The target is a DUF1330 domain-containing protein from Bacteria, and the binder is a nanobody (VHH).

Target sequence, numbered from 1 along the chain: MNVENQVQPDPEQIALFVKTEGPVCMVNLLKFKERAEYADGRTTDLTGYEAYSLYATQMRKLVEASGGTFHFTAACVGMLLGKVDEEWDWVGIVEYPSTRAMLEIASSEAFQSIEVHRVAGLKGQLNITTQQSDL

Starting nanobody sequence, also numbered straight through from 1: EVQLVESGGGLVQPGGSLRLSCTASGMTFVYFIMGWYRQAPGNQRELAATIDLFDEAKYADSVKGRFTISRDKNTVYLQMNSLKPEDTAVYYCHLKLYYFGRPSEDYWGQGTQVTVSS

Predicted starting complex, target first:
Amino acid sequence: MNVENQVQPDPEQIALFVKTEGPVCMVNLLKFKERAEYADGRTTDLTGYEAYSLYATQMRKLVEASGGTFHFTAACVGMLLGKVDEEWDWVGIVEYPSTRAMLEIASSEAFQSIEVHRVAGLKGQLNITTQQSDL
Amino acid sequence: EVQLVESGGGLVQPGGSLRLSCTASGMTFVYFIMGWYRQAPGNQRELAATIDLFDEAKYADSVKGRFTISRDKNTVYLQMNSLKPEDTAVYYCHLKLYYFGRPSEDYWGQGTQVTVSS
Repeated sequence: MNVENQVQPDPEQIALFVKTEGPVCMVNLLKFKERAEYADGRTTDLTGYEAYSLYATQMRKLVEASGGTFHFTAACVGMLLGKVDEEWDWVGIVEYPSTRAMLEIASSEAFQSIEVHRVAGLKGQLNITTQQSDL
Repeated sequence: EVQLVESGGGLVQPGGSLRLSCTASGMTFVYFIMGWYRQAPGNQRELAATIDLFDEAKYADSVKGRFTISRDKNTVYLQMNSLKPEDTAVYYCHLKLYYFGRPSEDYWGQGTQVTVSS
């Protein structure tokens, strides 16, 4: 099983994503840079986690305004079972009322103003589309 | 590099039909809107029809019921039926791309002449 962390979806992933109907719970597996690296070259003492946290604090507000919810956020403290070449640092489960709602946030000016912090802090991630089950 | 390749157009009699197509290539995005704007001589460029990533279509009032926009991946089609002399214009493919963390960008095709004349 190959795992490839990324920071942006590709067009085929987007095409499949938009076909999902109803609310989605996005499972985020996050890997941070040791030090934040801003695209504009600014000097910073922030860790990758600290820069990502600037994004995440504001993103929570955008998600809640759209009718979404941060269900779970936690630090990854170890692997009980399984092996990967590079372990994730954090997990977040964020519910959106629809895939349109998520992409409207992601394409918004409000998101644009905070995305610089996400990219500065994030080495890469998986973002898994799920839908809540009765089980 | 983003590129738009337009095709279709031409001369047609009133009541006739034409189909325009536009293919976008070389793009990345989180969201997009594609569509057609038109410009008659002496007029401002105006919206004819758009379709978004979720296949939600929008039409100008002047073309509703006669034009149908559709999409297959990165290609949009404008089926123009019941054409009128008032539909004579240059039709421009338009693509608006949205990104993570960057301003949206607009791309325009070269334009395709549609002439409706008896």

Every structure, contact and outcome described here comes from computer prediction, and none has been measured in a laboratory.

The first step applies V30I to the starting nanobody. This CDR1 mutation keeps the side chain aliphatic but makes it slightly larger. What happens to predicted binding?

Result: The predicted effect is positive, so V30I is carried forward into the parent sequence. In the starting model, V30 makes only light contact with the target's I14, L103 and A106. I30 sits firmly against P9, I14, A106 and S107. Some neighbouring contacts disappear: F29 and L53 both lose I14, and Y31 loses S107. A likely reason for the net gain is that the extra bulk fills a largely nonpolar part of the target better.

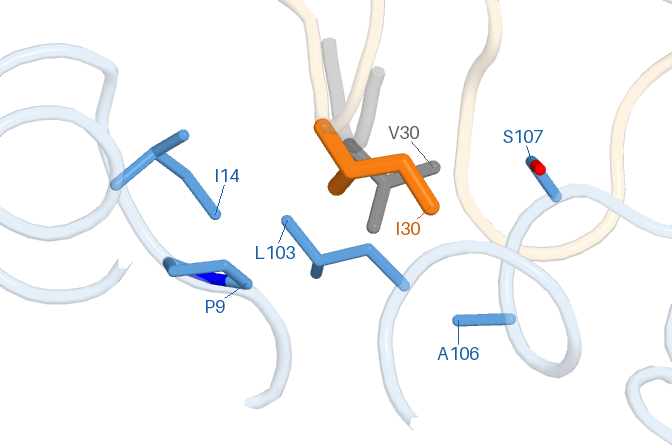
Close-up of V30I, with the old side chain in gray, the new one in orange and target residues P9, I14, L103, A106 and S107 in blue. These views use one predicted model apiece and draw its polar contacts as dashes; only those that persist from model to model count as bonds in the text.

The next step tries F29I, also in CDR1. It replaces an aromatic ring with a smaller, branched aliphatic chain. Is being hydrophobic enough at this position?

Result: The predicted effect is strongly negative, and the parent sequence keeps F29. In the parent, F29 rests against P11 on a target helix. With I29, the model no longer gives a dependable placement of the nanobody on the target, so no replacement contacts can be read. Isoleucine is still hydrophobic, which suggests that the size or aromatic character of the ring matters here.

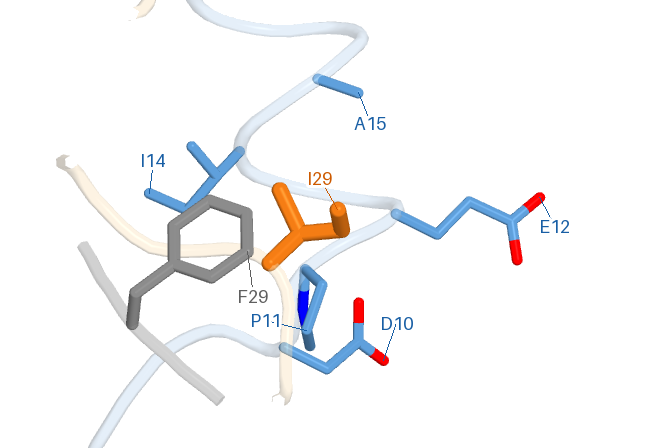
Close-up of F29I, with the variant laid onto the earlier design's pose and target residues D10, P11, E12, I14 and A15 drawn.

Now consider E56D in CDR2. The negative charge stays, but the side chain becomes shorter. Does the lost length matter?

Result: The predicted effect is neutral, and E56 stays in the parent sequence. E56 forms a salt bridge with the target's R100, and D56 forms one with the same arginine. The preserved charge probably explains why so little changes.

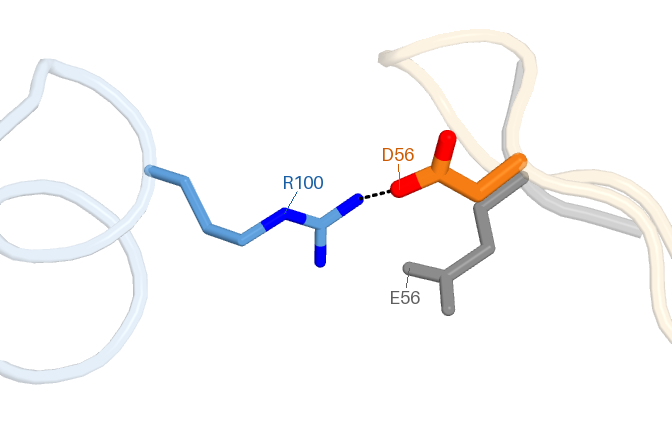
Close-up of E56D, with target residue R100 drawn.

In CDR3, G101V gives a side chain to a residue that had none. Does the added hydrophobic group help?

Result: It makes no clear difference: the predicted effect is neutral, and the mutation is not carried forward. G101 only grazes F111, Q112 and E115 on the target. V101 settles against V7, Q8 and V119, and its backbone hydrogen-bonds to Q8. Elsewhere, F29 gains I14, Y31 gains S107 and I30 gains Q8, while I30 loses S107 and F100 loses Q8. Despite several new contacts, the ranking barely moves, and the contacts alone do not show why.

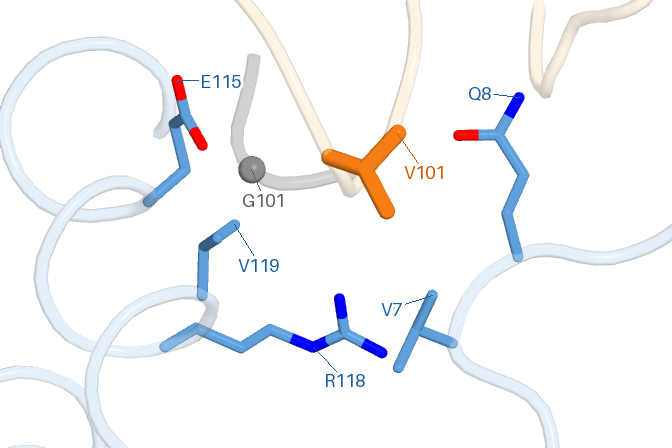
Close-up of G101V, with the old binder laid onto the new pose and target residues V7, Q8, E115, R118 and V119 drawn.

Back in CDR1, Y31V exchanges a large aromatic residue bearing a hydroxyl for a small aliphatic one. How much does the tyrosine contribute?

Result: The predicted effect is strongly negative, so Y31 remains. In the parent model it makes only slight contact with the target's R100 and S107, yet with V31 the prediction has no reliable binding arrangement. Losing aromatic bulk and polarity together may be responsible, but the parent's light contacts do not account for so large a drop.

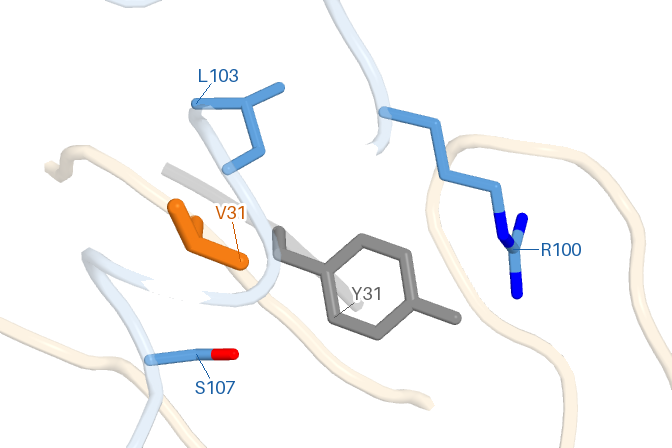
Close-up of Y31V, with target residues R100, L103 and S107 drawn.

Another step makes D52N in CDR2. The two side chains are similar in size, but asparagine is neutral where aspartate is negative. Does the charge matter?

Result: The predicted effect is negative, and D52 is kept. D52 forms a salt bridge with the target's R100, whereas N52 has no lasting contact with the target. Other changes go both ways: F29 gains I14, Y31 gains S107, and F100 gains a hydrogen bond from its backbone to Q8, but I30 loses S107 and F54 loses T99. The simplest inference is that these gains do not make up for the missing negative charge opposite R100.

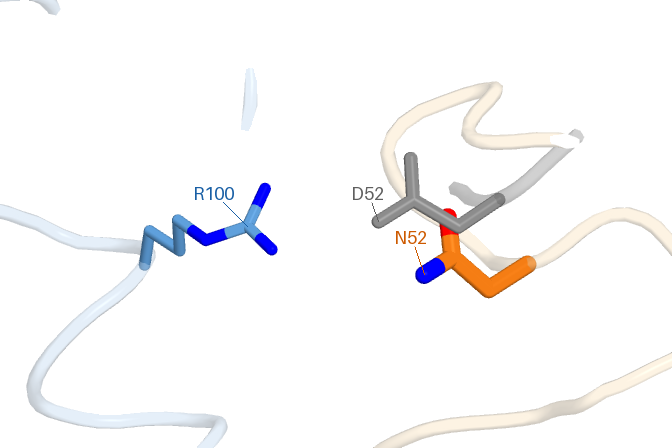
Close-up of D52N, with target residue R100 drawn.

Near the end of CDR3, R102I replaces a long, positively charged side chain with a hydrophobic one. Can this position be made greasy?

Result: The predicted effect is negative, and R102 stays in place. In the parent, the backbone of R102 hydrogen-bonds to Q112 on a target helix. I102 only brushes that glutamine. Y31 gains S107 and L53 gains I14, while I30 loses S107 and F100 loses A106. One plausible reading is that a hydrophobic side chain suits the polar surroundings of Q112 poorly.

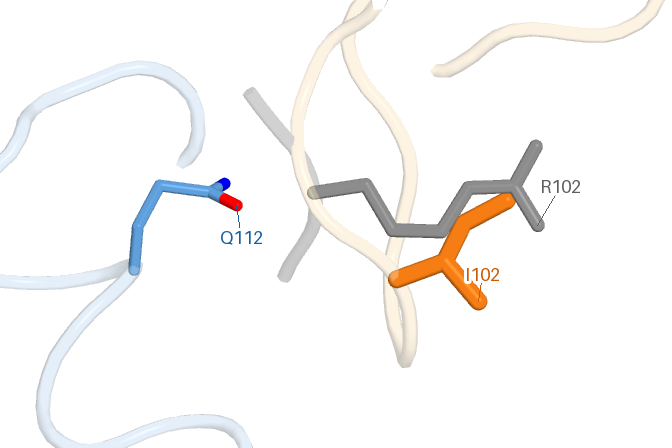
Close-up of R102I, with target residue Q112 drawn.

A broader step combines D52Q and F54E in CDR2 with Y98L and R102H in CDR3. It alters charge, aromaticity and size all at once. Can the interface absorb the set?

Result: The predicted effect is strongly negative, and all four mutations are left out of the parent sequence. The parent's D52 pairs with R100, F54 lies against V18, T99, R100 and L103, Y98 lies against S107, and the R102 backbone bonds to Q112. The variant has no trustworthy modelled pose. Losing the charge at 52 and the aromatic rings at 54 and 98 could all contribute, but this combination cannot say how much each matters.

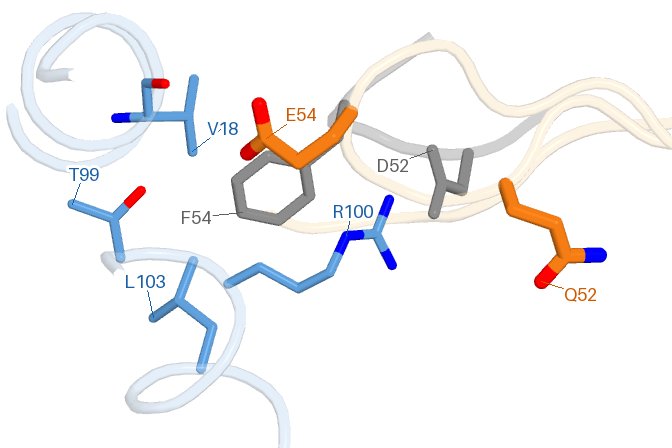
Close-up of F54E and D52Q, with the variant laid onto the earlier design's pose and target residues V18, T99, R100 and L103 drawn.

R102D returns to position 102 alone, this time reversing the charge from positive to negative. Is that reversal important?

Result: The predicted effect is neutral, so the parent sequence keeps R102. The backbone hydrogen bond to the target's Q112 is present with either residue. Since aspartate is also charged and polar, a reasonable inference is that polarity matters more here than the sign of the charge.

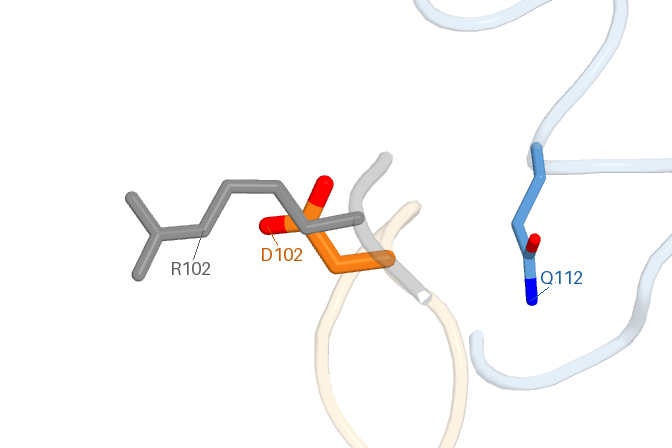
Close-up of R102D, with target residue Q112 drawn.

D52W puts a bulky, uncharged aromatic residue in CDR2 where a small acid stood. Could a large surface replace a charge?

Result: The predicted effect is strongly negative, and D52 is retained. The aspartate's salt bridge with R100 has no visible substitute, because the tryptophan variant yields no dependable pose. Tryptophan both removes the negative charge and adds considerable bulk, and either change may hurt.

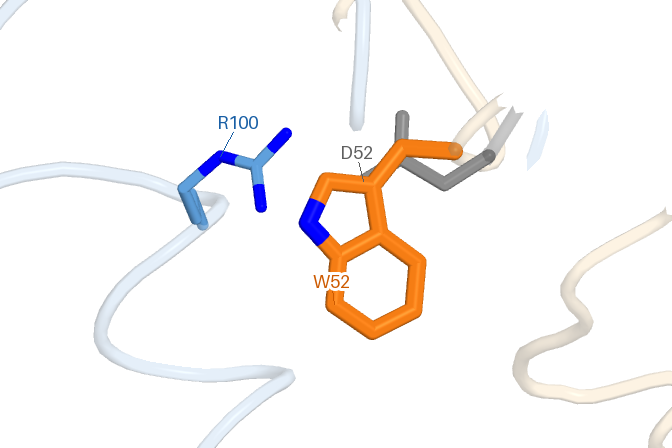
Close-up of D52W, with the variant laid onto the earlier design's pose and target residue R100 drawn.

The next step joins I30F in CDR1, L53W and F54Q in CDR2, and F100L in CDR3. Two side chains grow, one becomes polar and one loses its ring. What does the combination do?

Result: The predicted effect is strongly negative, and none of the four enters the parent sequence. Before the change, I30 packs against P9, I14, A106 and S107, L53 against V18, F54 against V18, T99, R100 and L103, and F100 against Q8, P9, A106 and F111. Afterwards, the model offers no pose worth interpreting. Replacing F54 with a polar residue in a partly hydrophobic area may be costly, but the four effects cannot be separated.

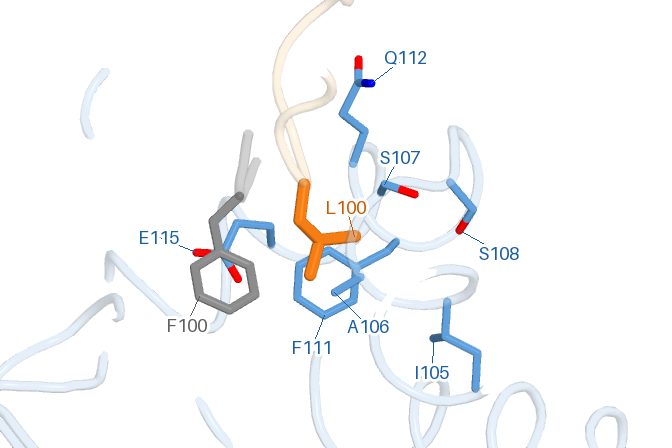
Close-up of F100L, with the variant laid onto the earlier design's pose and target residues I105, A106, S107, S108, F111, Q112 and E115 drawn.

Another combined step makes D52S, L53R and F54L in CDR2 and R102T in CDR3. It removes an acid, adds a base, trims an aromatic residue and shortens a charged one. Does the binder tolerate this?

Result: The predicted effect is strongly negative, and the parent sequence is unchanged. The contacts at stake are D52 with R100, L53 with V18, F54 with V18, T99, R100 and L103, and the R102 backbone with Q112. No reliable arrangement remains in the prediction. Replacing D52 with neutral serine while adding a positive charge next door, at 53, could plausibly disfavor an area containing the target's R100, though blame cannot be assigned to any single mutation.

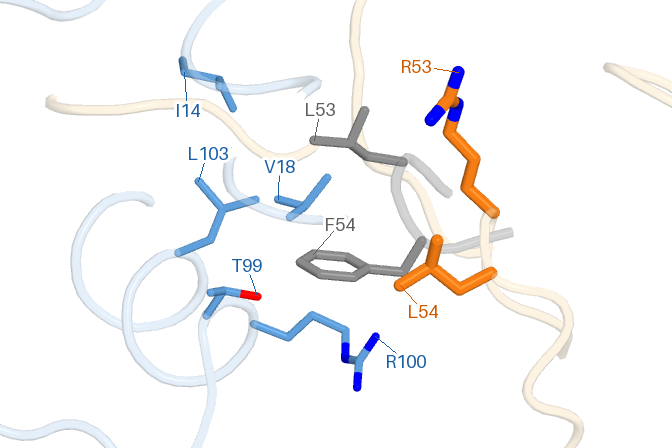
Close-up of F54L and L53R, with target residues I14, V18, T99, R100 and L103 drawn.

F100M changes one CDR3 residue, replacing a rigid aromatic ring with a flexible, unbranched hydrophobic chain. Which does the site prefer?

Result: The predicted effect is positive, and F100M joins V30I in the parent sequence. F100 packs against Q8, P9, A106 and F111, while M100 keeps only Q8 and F111. The contact list becomes shorter, so it does not explain the improvement. Methionine's flexibility may let it fit this mixed surface more comfortably, but that is only an inference.

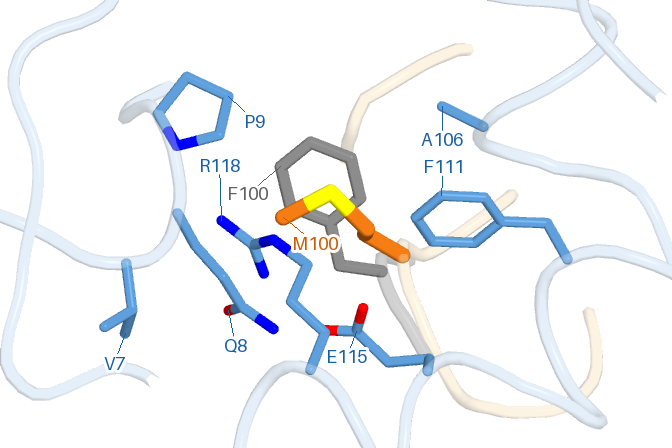
Close-up of F100M, with target residues V7, Q8, P9, A106, F111, E115 and R118 drawn.

With the parent sequence updated, R102K tests a milder exchange in CDR3: one positively charged side chain for another. Does the arginine itself matter?

Result: The predicted effect is neutral, and R102 is kept. In this parent, R102 touches the target's Q112 only lightly, and K102 does the same. I30 gains L103 and L53 gains I14, without a clear change in ranking. Similar charge and polarity probably make the two residues interchangeable here.

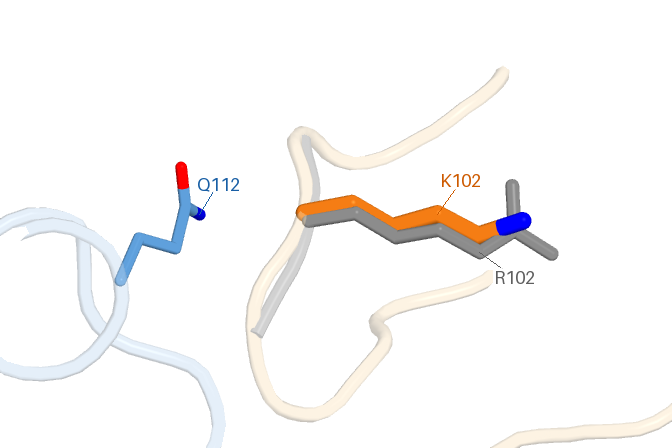
Close-up of R102K, with target residue Q112 drawn.

F29Y revisits CDR1, keeping the aromatic ring and adding a hydroxyl. Does the extra polar group change anything?

Result: The predicted effect is neutral, and F29 stays for now. Both F29 and Y29 pack against the target's P11 and I14. Keeping the ring appears to be enough to preserve this contact.

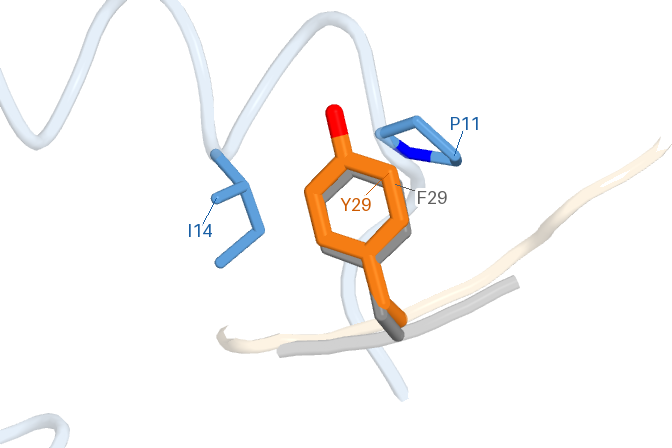
Close-up of F29Y, with target residues P11 and I14 drawn.

E56D is tried again, now in a parent sequence that carries I30 and M100. Does the changed background alter the answer?

Result: The predicted effect is again neutral, so E56 remains. Either acid forms a salt bridge with the target's R100, consistent with negative charge mattering more than side-chain length.

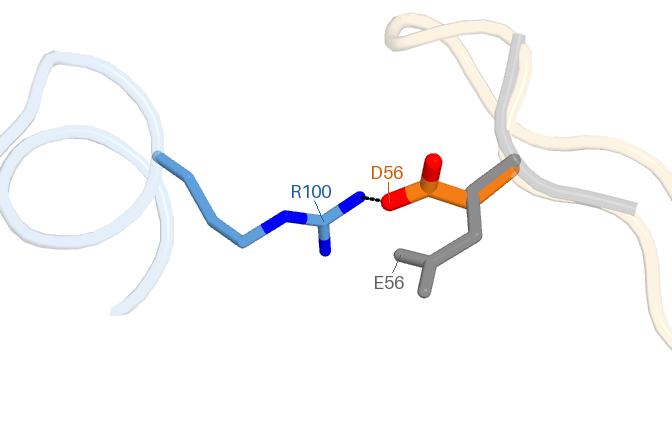
Close-up of E56D in the updated parent sequence, with target residue R100 drawn.

This step combines T28N and F29Y in CDR1, L53I in CDR2 and G101D in CDR3. Most of the substitutions are modest, although G101D adds a negative charge. What is their joint effect?

Result: The predicted effect is positive, and all four mutations enter the parent sequence. Direct contacts change little: residue 28 still only grazes P11, residue 29 keeps P11 and I14, and residue 53 keeps V18. At 101, the light contacts shift from A106, F111, Q112 and E115 to Q8, Q112 and E115. The backbone of the neighbouring Y99 gains a hydrogen bond to Q112, which may help. F29Y alone was neutral in this same parent, but the other three were not isolated there, so the gain belongs to the combination.

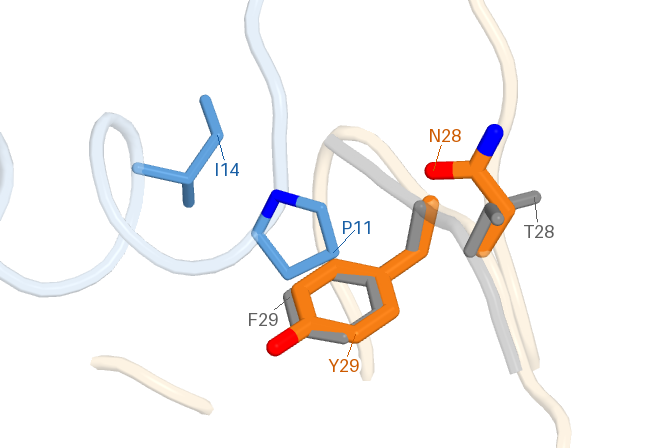
Close-up of F29Y and T28N, with target residues P11 and I14 drawn.

The last parent sequence is the best overall. It carries T28N, F29Y, V30I, L53I, F100M and G101D, and its predicted effect relative to the starting nanobody is strongly positive. The model places it confidently, but whether it truly binds is unknown.

Final nanobody sequence: EVQLVESGGGLVQPGGSLRLSCTASGMNYIYFIMGWYRQAPGNQRELAATIDIFDEAKYADSVKGRFTISRDKNTVYLQMNSLKPEDTAVYYCHLKLYYMDRPSEDYWGQGTQVTVSS

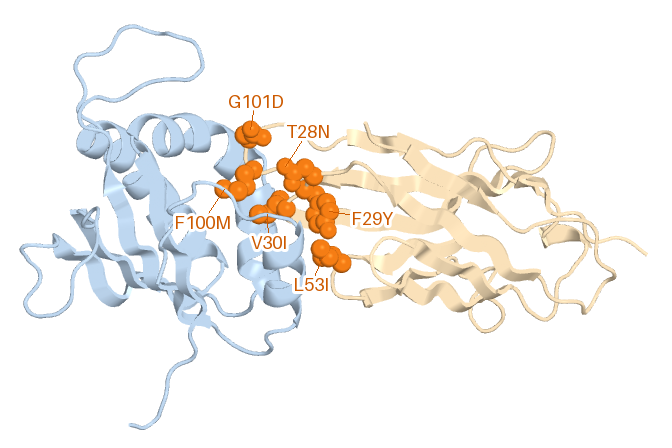
The whole final complex, with the target in pale blue, the binder in pale orange and the side chains that differ from the start shown as orange spheres.

What does this target want from a binder? The predictions favor negative charge in CDR2 facing the target's R100. Position 52 is the stricter case: D52 was best, and both neutral replacements tested alone, N and W, were worse. At 56, glutamate and aspartate performed alike.

Around that charged centre, the predictions favor hydrophobic contact. Position 29 wants an aromatic residue near P11 and I14, with phenylalanine and tyrosine equivalent but isoleucine poor. Isoleucine suits position 30, methionine suits 100, and tyrosine is preferred over valine at 31. An aliphatic residue at 53 fits beside V18, although L53I was tested only in company. F54 has the broadest contacts in CDR2 and is probably worth keeping, but its replacements were never tried alone; the same caution applies to Y98.

Near Q112, position 102 accepts arginine, lysine or aspartate, while isoleucine is disfavored. Position 101 tolerates valine, and aspartate there belongs to a successful combination. The main things to avoid are neutralizing D52, removing the aromatic ring at 29, shrinking Y31 to valine and making 102 hydrophobic. Sweeping changes across several contact positions also deserve caution: two such sets that altered F54 along with its neighbours lost any dependable predicted pose, as did a third spanning CDR2 and CDR3.